The target is a RidA family protein from Alphaproteobacteria. The site considered here combines a helical surface, including R51, R52, A55, V58, L59, R62, T93 and F94, with neighboring loops that carry W7, G8, D34 to E36, R39 to S43, and E96.

Target sequence: MVEVIDWGLPANTGPVTNAVRAGDQVYTVQIPRDPETGRVQTSGDIREQTRRALANLVLVMRQAGGTLKDVAQITVFLVEASDAEGMNEVYRTFFEPPYPNRATVIVKELLVPGMRIEMVVHAHLDRAT

The starting binder is a 75-residue minibinder that faces this site with its strands and loops.

Starting sequence: GVKIEVDREYKSAVLESENFNAYALPLREGGKMKIFVVYVASKPEYEEEIRRIVERVVREELGIEEFEVVMLKLH

The two are predicted to dock like this:
Amino acid sequence: MVEVIDWGLPANTGPVTNAVRAGDQVYTVQIPRDPETGRVQTSGDIREQTRRALANLVLVMRQAGGTLKDVAQITVFLVEASDAEGMNEVYRTFFEPPYPNRATVIVKELLVPGMRIEMVVHAHLDRAT
Amino acid sequence: GVKIEVDREYKSAVLESENFNAYALPLREGGKMKIFVVYVASKPEYEEEIRRIVERVVREELGIEEFEVVMLKLH
Repeated sequence: MVEVIDWGLPANTGPVTNAVRAGDQVYTVQIPRDPETGRVQTSGDIREQTRRALANLVLVMRQAGGTLKDVAQITVFLVEASDAEGMNEVYRTFFEPPYPNRATVIVKELLVPGMRIEMVVHAHLDRAT
Repeated sequence: GVKIEVDREYKSAVLESENFNAYALPLREGGKMKIFVVYVASKPEYEEEIRRIVERVVREELGIEEFEVVMLKLH
């Protein structure tokens, strides 16, 4: 059974759910979105955009009953190879070893003009009790 | 030194020092304004310093008067 994870994001106009839970599995896509308004932060550099997207992931995981330690896999989409260093600098402040499985891919563009990062995330919630 | 960067358009604040990194963002949860502070610090005592700076910045730079601070330690 797939359930919506409601972490406070305003309803969007597209045919997508930002975060879902299927049993112990969490599936979410994070972009540098302001969770209060739903607007994408497109004026910041890669560090600012990464920070916003990862902070959103923290909020999603909190609502799902987990933490970033439950993140199993991330696919990172960037539009500039030169942004990888700035993204990693922020990423290392959010994650510590053992790191999630990760792929980083450079794409021609992302659908929101000015957006520099998008992350597809899969997490496995491990019940401690 | 603490470096403070405020984004008034997207209502967030970044706090950076040699001892901690923090990112504060407002979000209404359950009808209440909350300031979520996602952070890492070298020592536990810096949590109070982060909270005090965030409370000041949120009031003075973002104009939010009524809120609850939620501290979310990364690691």

All structures and effects described here come from computational prediction, and none has been measured. Each variant is compared with the baseline, the best design so far, and every replacement is made in the binder.

The first variant, R28K/H75R, is computed to be unfavorable. On strand 3, K28 keeps the backbone hydrogen bond to target E36. At the C-terminus, R75 retains the histidine's hydrogen bond to the target T93 backbone and adds a salt bridge to target E96. These contacts do not explain the decline.

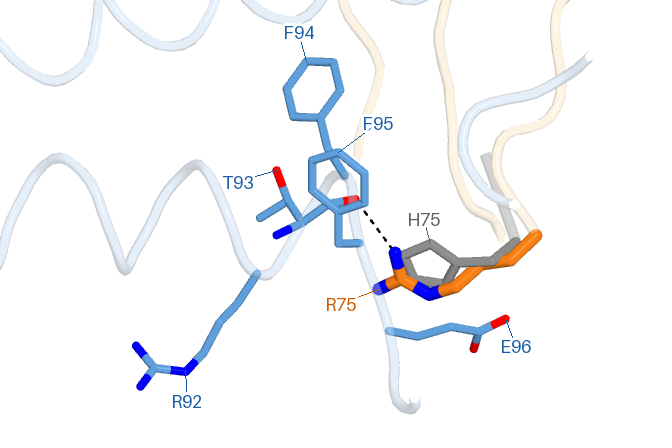
H75R beside target T93 and E96, with the old side chain in gray, the new one in orange and target residues in blue. Here and below, any dashes link polar atoms that lie close in one sampled model; the discussion ignores those that don't recur across predictions.

For K11R/E29D/L74H, the computed effect is strongly unfavorable, and the binder can no longer be placed reliably. Before the change, K11 has no persistent target contact, E29 forms a salt bridge with target R62, and the loop residue L74 rests against target F94. A shorter acid or a more polar neighbor for F94 could each be responsible.

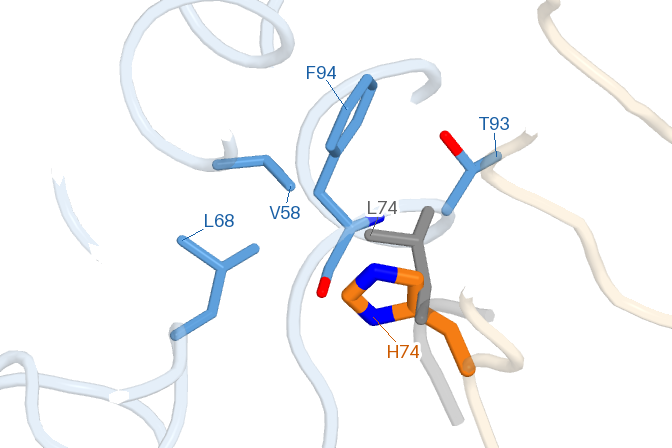
L74H near target V58, T93 and F94.

L27K/V40T is computed to be strongly favorable and becomes the baseline. Leucine 27, on strand 3, meets only target P35. Lysine keeps that contact, lies along target G8, and hydrogen-bonds to the backbone of target W7, G8 and P35. Its long chain and terminal amine seem well suited to exposed loop carbonyls. Position 40, on strand 4, only grazes target T93 before and after, so the lysine is the likelier contributor, although it is not tested alone.

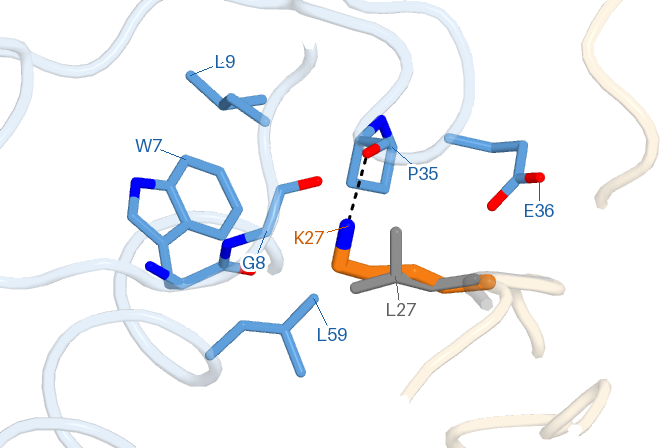
L27K among target W7, G8 and P35.

The single replacement Y10W gives a favorable computed result and is carried forward. Tyrosine in this loop lies against target D34 and Q41. Tryptophan also reaches target R39 and V40 and hydrogen-bonds to target S43, while its backbone bonds to target R52. The broader ring, with its NH donor, apparently outweighs the hydrogen bonds lost from binder S12, Y23 and K27.

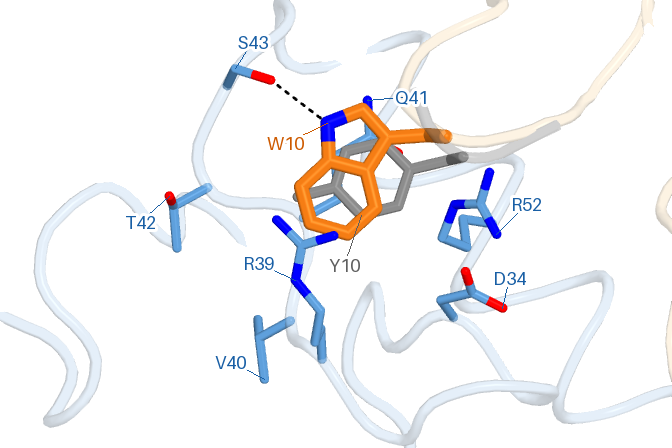
Y10W with target D34, R39, Q41 and S43.

Y23F/L25F/V57I is computed to be favorable, and all three replacements enter the baseline. On strand 3, F23 covers target R51, R52 and A55 as the tyrosine did. Where L25 met only target P35, F25 extends across R52, A55 and L59 as well, and binder K27 also comes to touch target L59. Position 57, in the first helix, stays away from the target. Fuller coverage of nonpolar surface plausibly explains the gain, though the three effects cannot be separated.

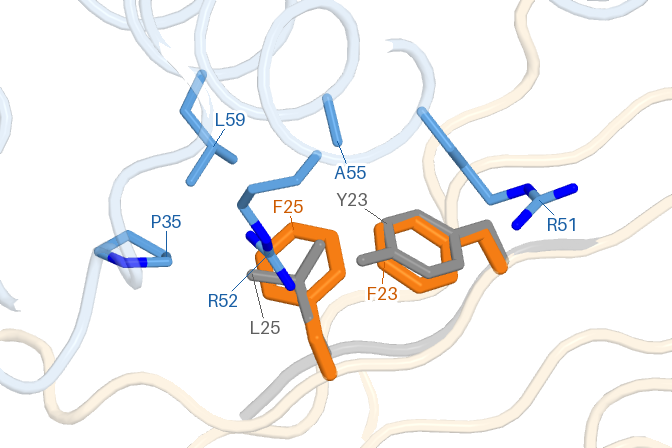
Y23F and L25F over target P35, R51, R52, A55 and L59.

With W10Y/F25D/L74W, the computation is strongly unfavorable and yields no dependable arrangement of the complex. The variant gives up the larger ring at position 10, puts a carboxylate where F25 covered a largely nonpolar patch, and enlarges the residue next to target F94. Any of these could disrupt the fit.

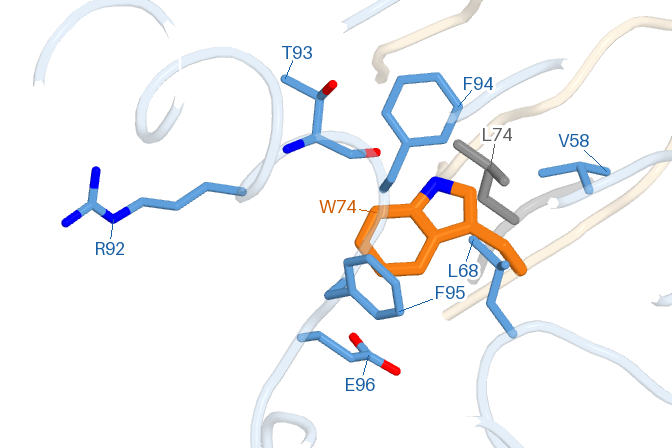
L74W near target V58, T93 and F94.

V14A/F23Y/K27D is computed to be strongly unfavorable. A14, on strand 2, still touches target R51, and Y23 adds a hydrogen bond to target R52. D27 keeps contact with target P35 and bonds to the E36 backbone, but loses target W7, G8 and L59. Aspartate is short and cannot donate hydrogen bonds to carbonyls, which may account for part of the loss.

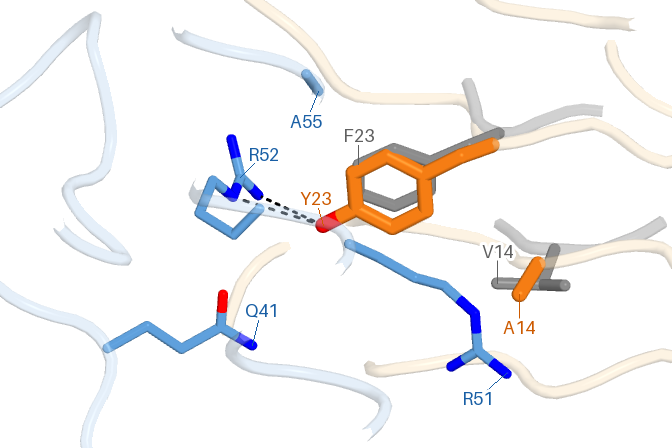
F23Y and V14A beside target R51, R52 and A55.

The computed outcome of F25M/P26K/L74M is unfavorable. Methionine 25 preserves the ring's contacts with target P35, A55 and L59, but not R52. K26 turns the proline's marginal contact with target E36 into a salt bridge, and M74 touches target T93 as well as F94. Reduced coverage at position 25, or the loss of binder W10's hydrogen bond to target S43, may outweigh these additions.

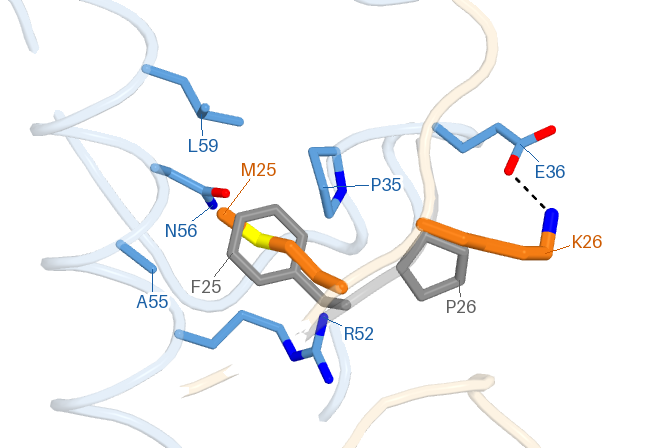
F25M and P26K near target P35, E36, R52 and L59.

L72D, on its own, is computed to be strongly unfavorable. The strand 5 leucine sits against target V58 and R62, whereas aspartate scarcely reaches either and forms no salt bridge with the arginine. This position appears to need nonpolar bulk, despite the positive charge nearby.

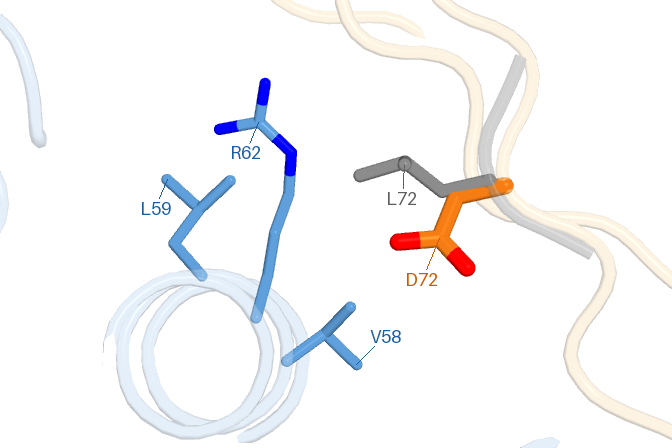
L72D next to target V58, L59 and R62.

E9Q/F25G/E29Q also proves strongly unfavorable in the computation, which leaves the binder's position uncertain. The loop residue E9 had only glancing contact with target R39 and S43. The likelier causes are the loss of the F25 ring, for a glycine that also tends to destabilize strands, and the neutralization of the charge paired with target R62.

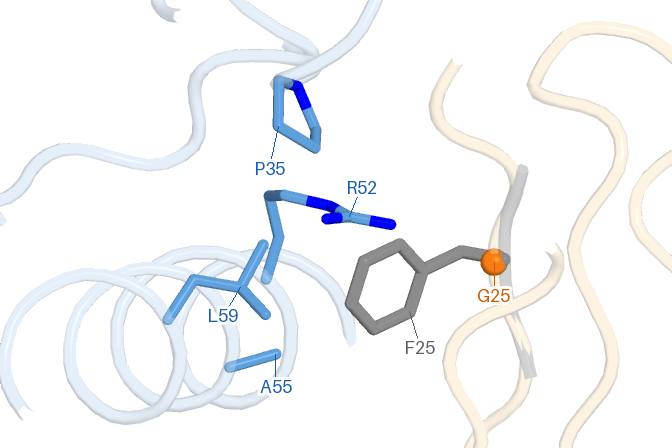
F25G, drawn in the baseline pose, with target P35, R52, A55 and L59.

For V14E/R28K/E29Y, the computed change is large and unfavorable. E14 adds a salt bridge to the valine's contact with target R51, and K28 keeps the backbone bond to target E36. Y29 exchanges the salt bridge with target R62 for a hydrogen bond to the target W7 backbone, while binder K27 loses its own bond to W7 and its contact with target L59. The new interactions seem not to compensate.

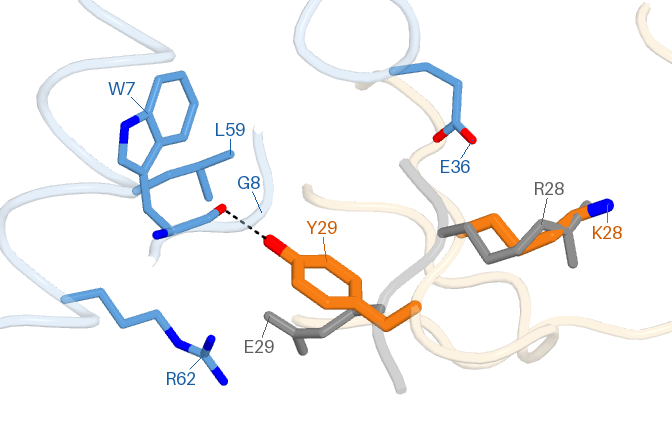
E29Y and R28K near target W7, E36 and R62.

F23Y/F36L is computed to be strongly unfavorable. Y23 keeps the phenylalanine's contacts and hydrogen-bonds to target R52, and L36, on strand 4, still meets target L59. Binder K27 again loses its bond to target W7 and its contact with L59. Since earlier baselines tolerated Y23, the smaller residue at 36 is a reasonable suspect, but this remains an inference.

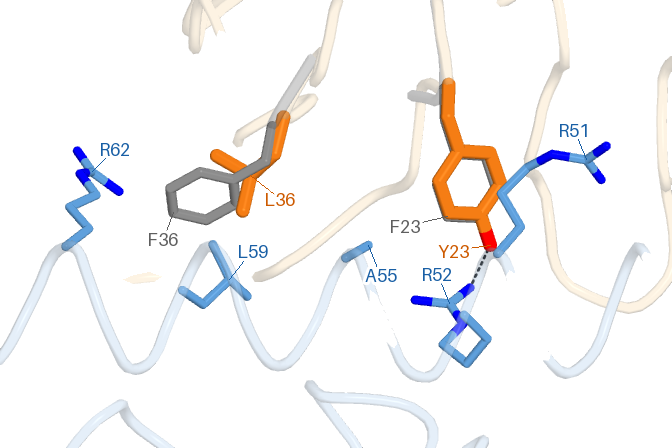
F23Y and F36L facing target R52, A55 and L59.

The computed effect of F25Y/K27L/F36V is strongly unfavorable. Y25 reproduces the phenylalanine's contacts, but L27 retains only target P35, and V36 hardly reaches target L59. Binder E29 also loses its salt bridge with target R62, and binder V38 its contact with target V58. Poorer coverage around L59 and the missing lysine hydrogen bonds probably both matter.

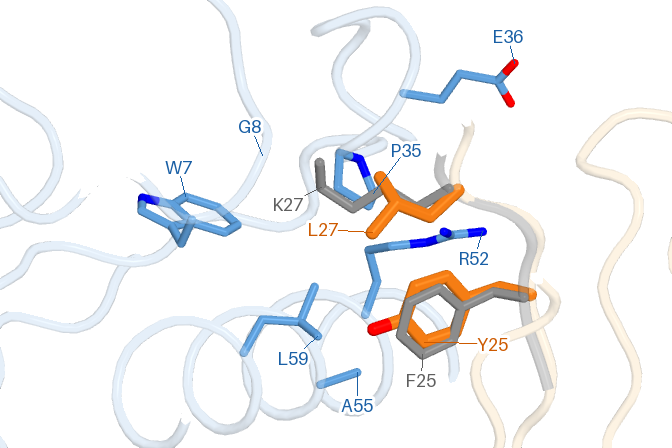
F25Y and K27L with target W7, G8, P35 and L59.

E16K/F36H/T40W is likewise computed to be strongly unfavorable. On strand 2, lysine replaces a glutamate that skimmed target R51, bringing like charges together. H36 keeps the contact with target L59 but offers it a more polar ring, and W40 finds no stable partner where threonine brushed target T93. Repulsion and a poorer hydrophobic match are both plausible causes.

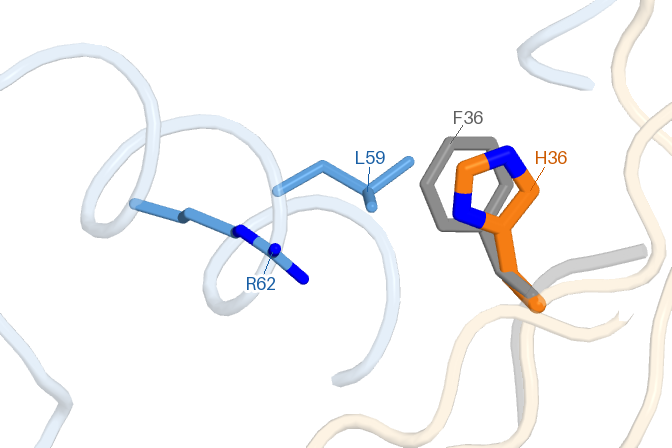
F36H beside target L59 and R62.

Computation rates F25E/E29Q as strongly unfavorable. E25 stays against target P35 and forms a salt bridge with target R52, but leaves A55 and L59. Q29 gives up the salt bridge with target R62, and binder K27 loses its bond to target W7 and its contact with L59. An ion pair at position 25 seems a poor substitute for the ring, although the change at 29 confounds the comparison.

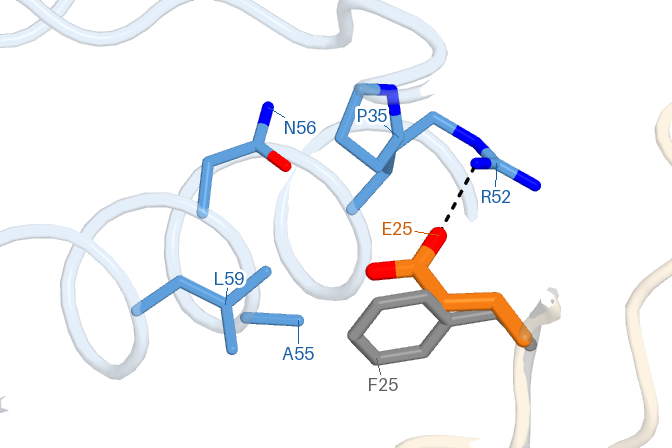
F25E among target P35, R52, A55 and L59.

F23A/L74G/H75R is computed to be strongly unfavorable, with no trustworthy placement of the binder. It removes the ring covering target R51, R52 and A55 and the leucine against target F94, and replaces the histidine beside target F95 and E96. Losing nonpolar contact in two separate places may be the cause.

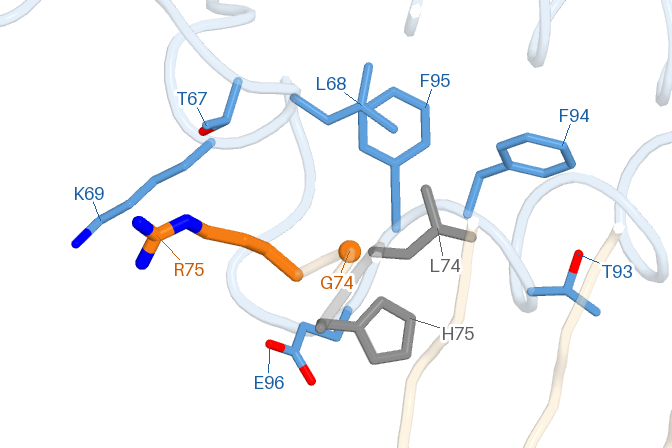
H75R and L74G near target T93, F94 and E96.

For E9I/F23D/K27H, the computed result is strongly unfavorable. I9 loses the glutamate's faint contacts, and binder W10 loses its bond to target S43. D23 still touches target R51 and forms a salt bridge with R52, but leaves A55. H27 keeps much of the lysine's footprint, though it hydrogen-bonds to target W7 and no longer to G8. Here too, a charge pair may fail to make up for an aromatic ring.

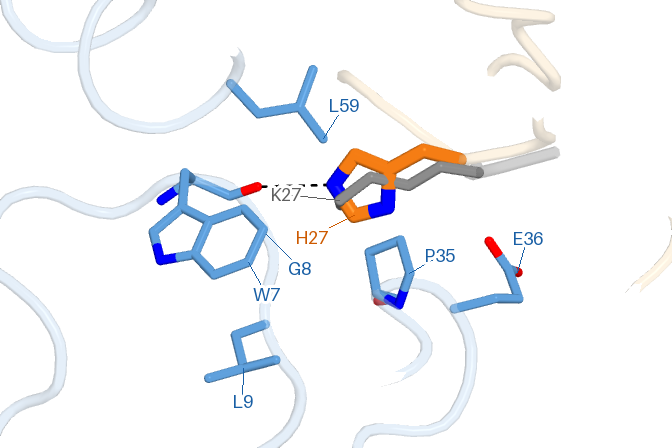
K27H with target W7, G8, P35 and L59.

The best design overall is the baseline carrying Y10W/Y23F/L25F/L27K/V40T/V57I. It is computed to be much more favorable than the start, and its interface is predicted with confidence.

Final sequence: GVKIEVDREWKSAVLESENFNAFAFPKREGGKMKIFVVYTASKPEYEEEIRRIVERIVREELGIEEFEVVMLKLH

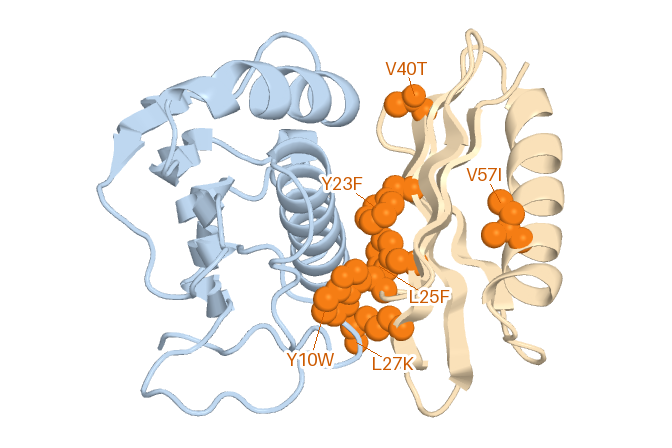
The final complex, with the target in pale blue, the binder in pale orange and side chains that differ from the start as orange spheres.

The predictions favor a binder that covers the target's helical surface with aromatic and aliphatic side chains: F23 over R51, R52 and A55, F25 between P35 and L59, F36 against L59, L72 against V58 and R62, and V38 and L74 against F94. At the edges, they favor tryptophan at binder position 10 for the target loop around Q41 and S43, lysine at 27 for the backbone of target W7 and G8, and glutamate at 29 for target R62. Only positions 10 and 72 are tested singly, so the other preferences are less certain.

The predictions disfavor shrinking the nonpolar side chains or making them polar. In particular, the target's arginines do not justify acids at binder positions 23, 25 or 72, where the modelled interface appears to depend more on nonpolar coverage than on added salt bridges.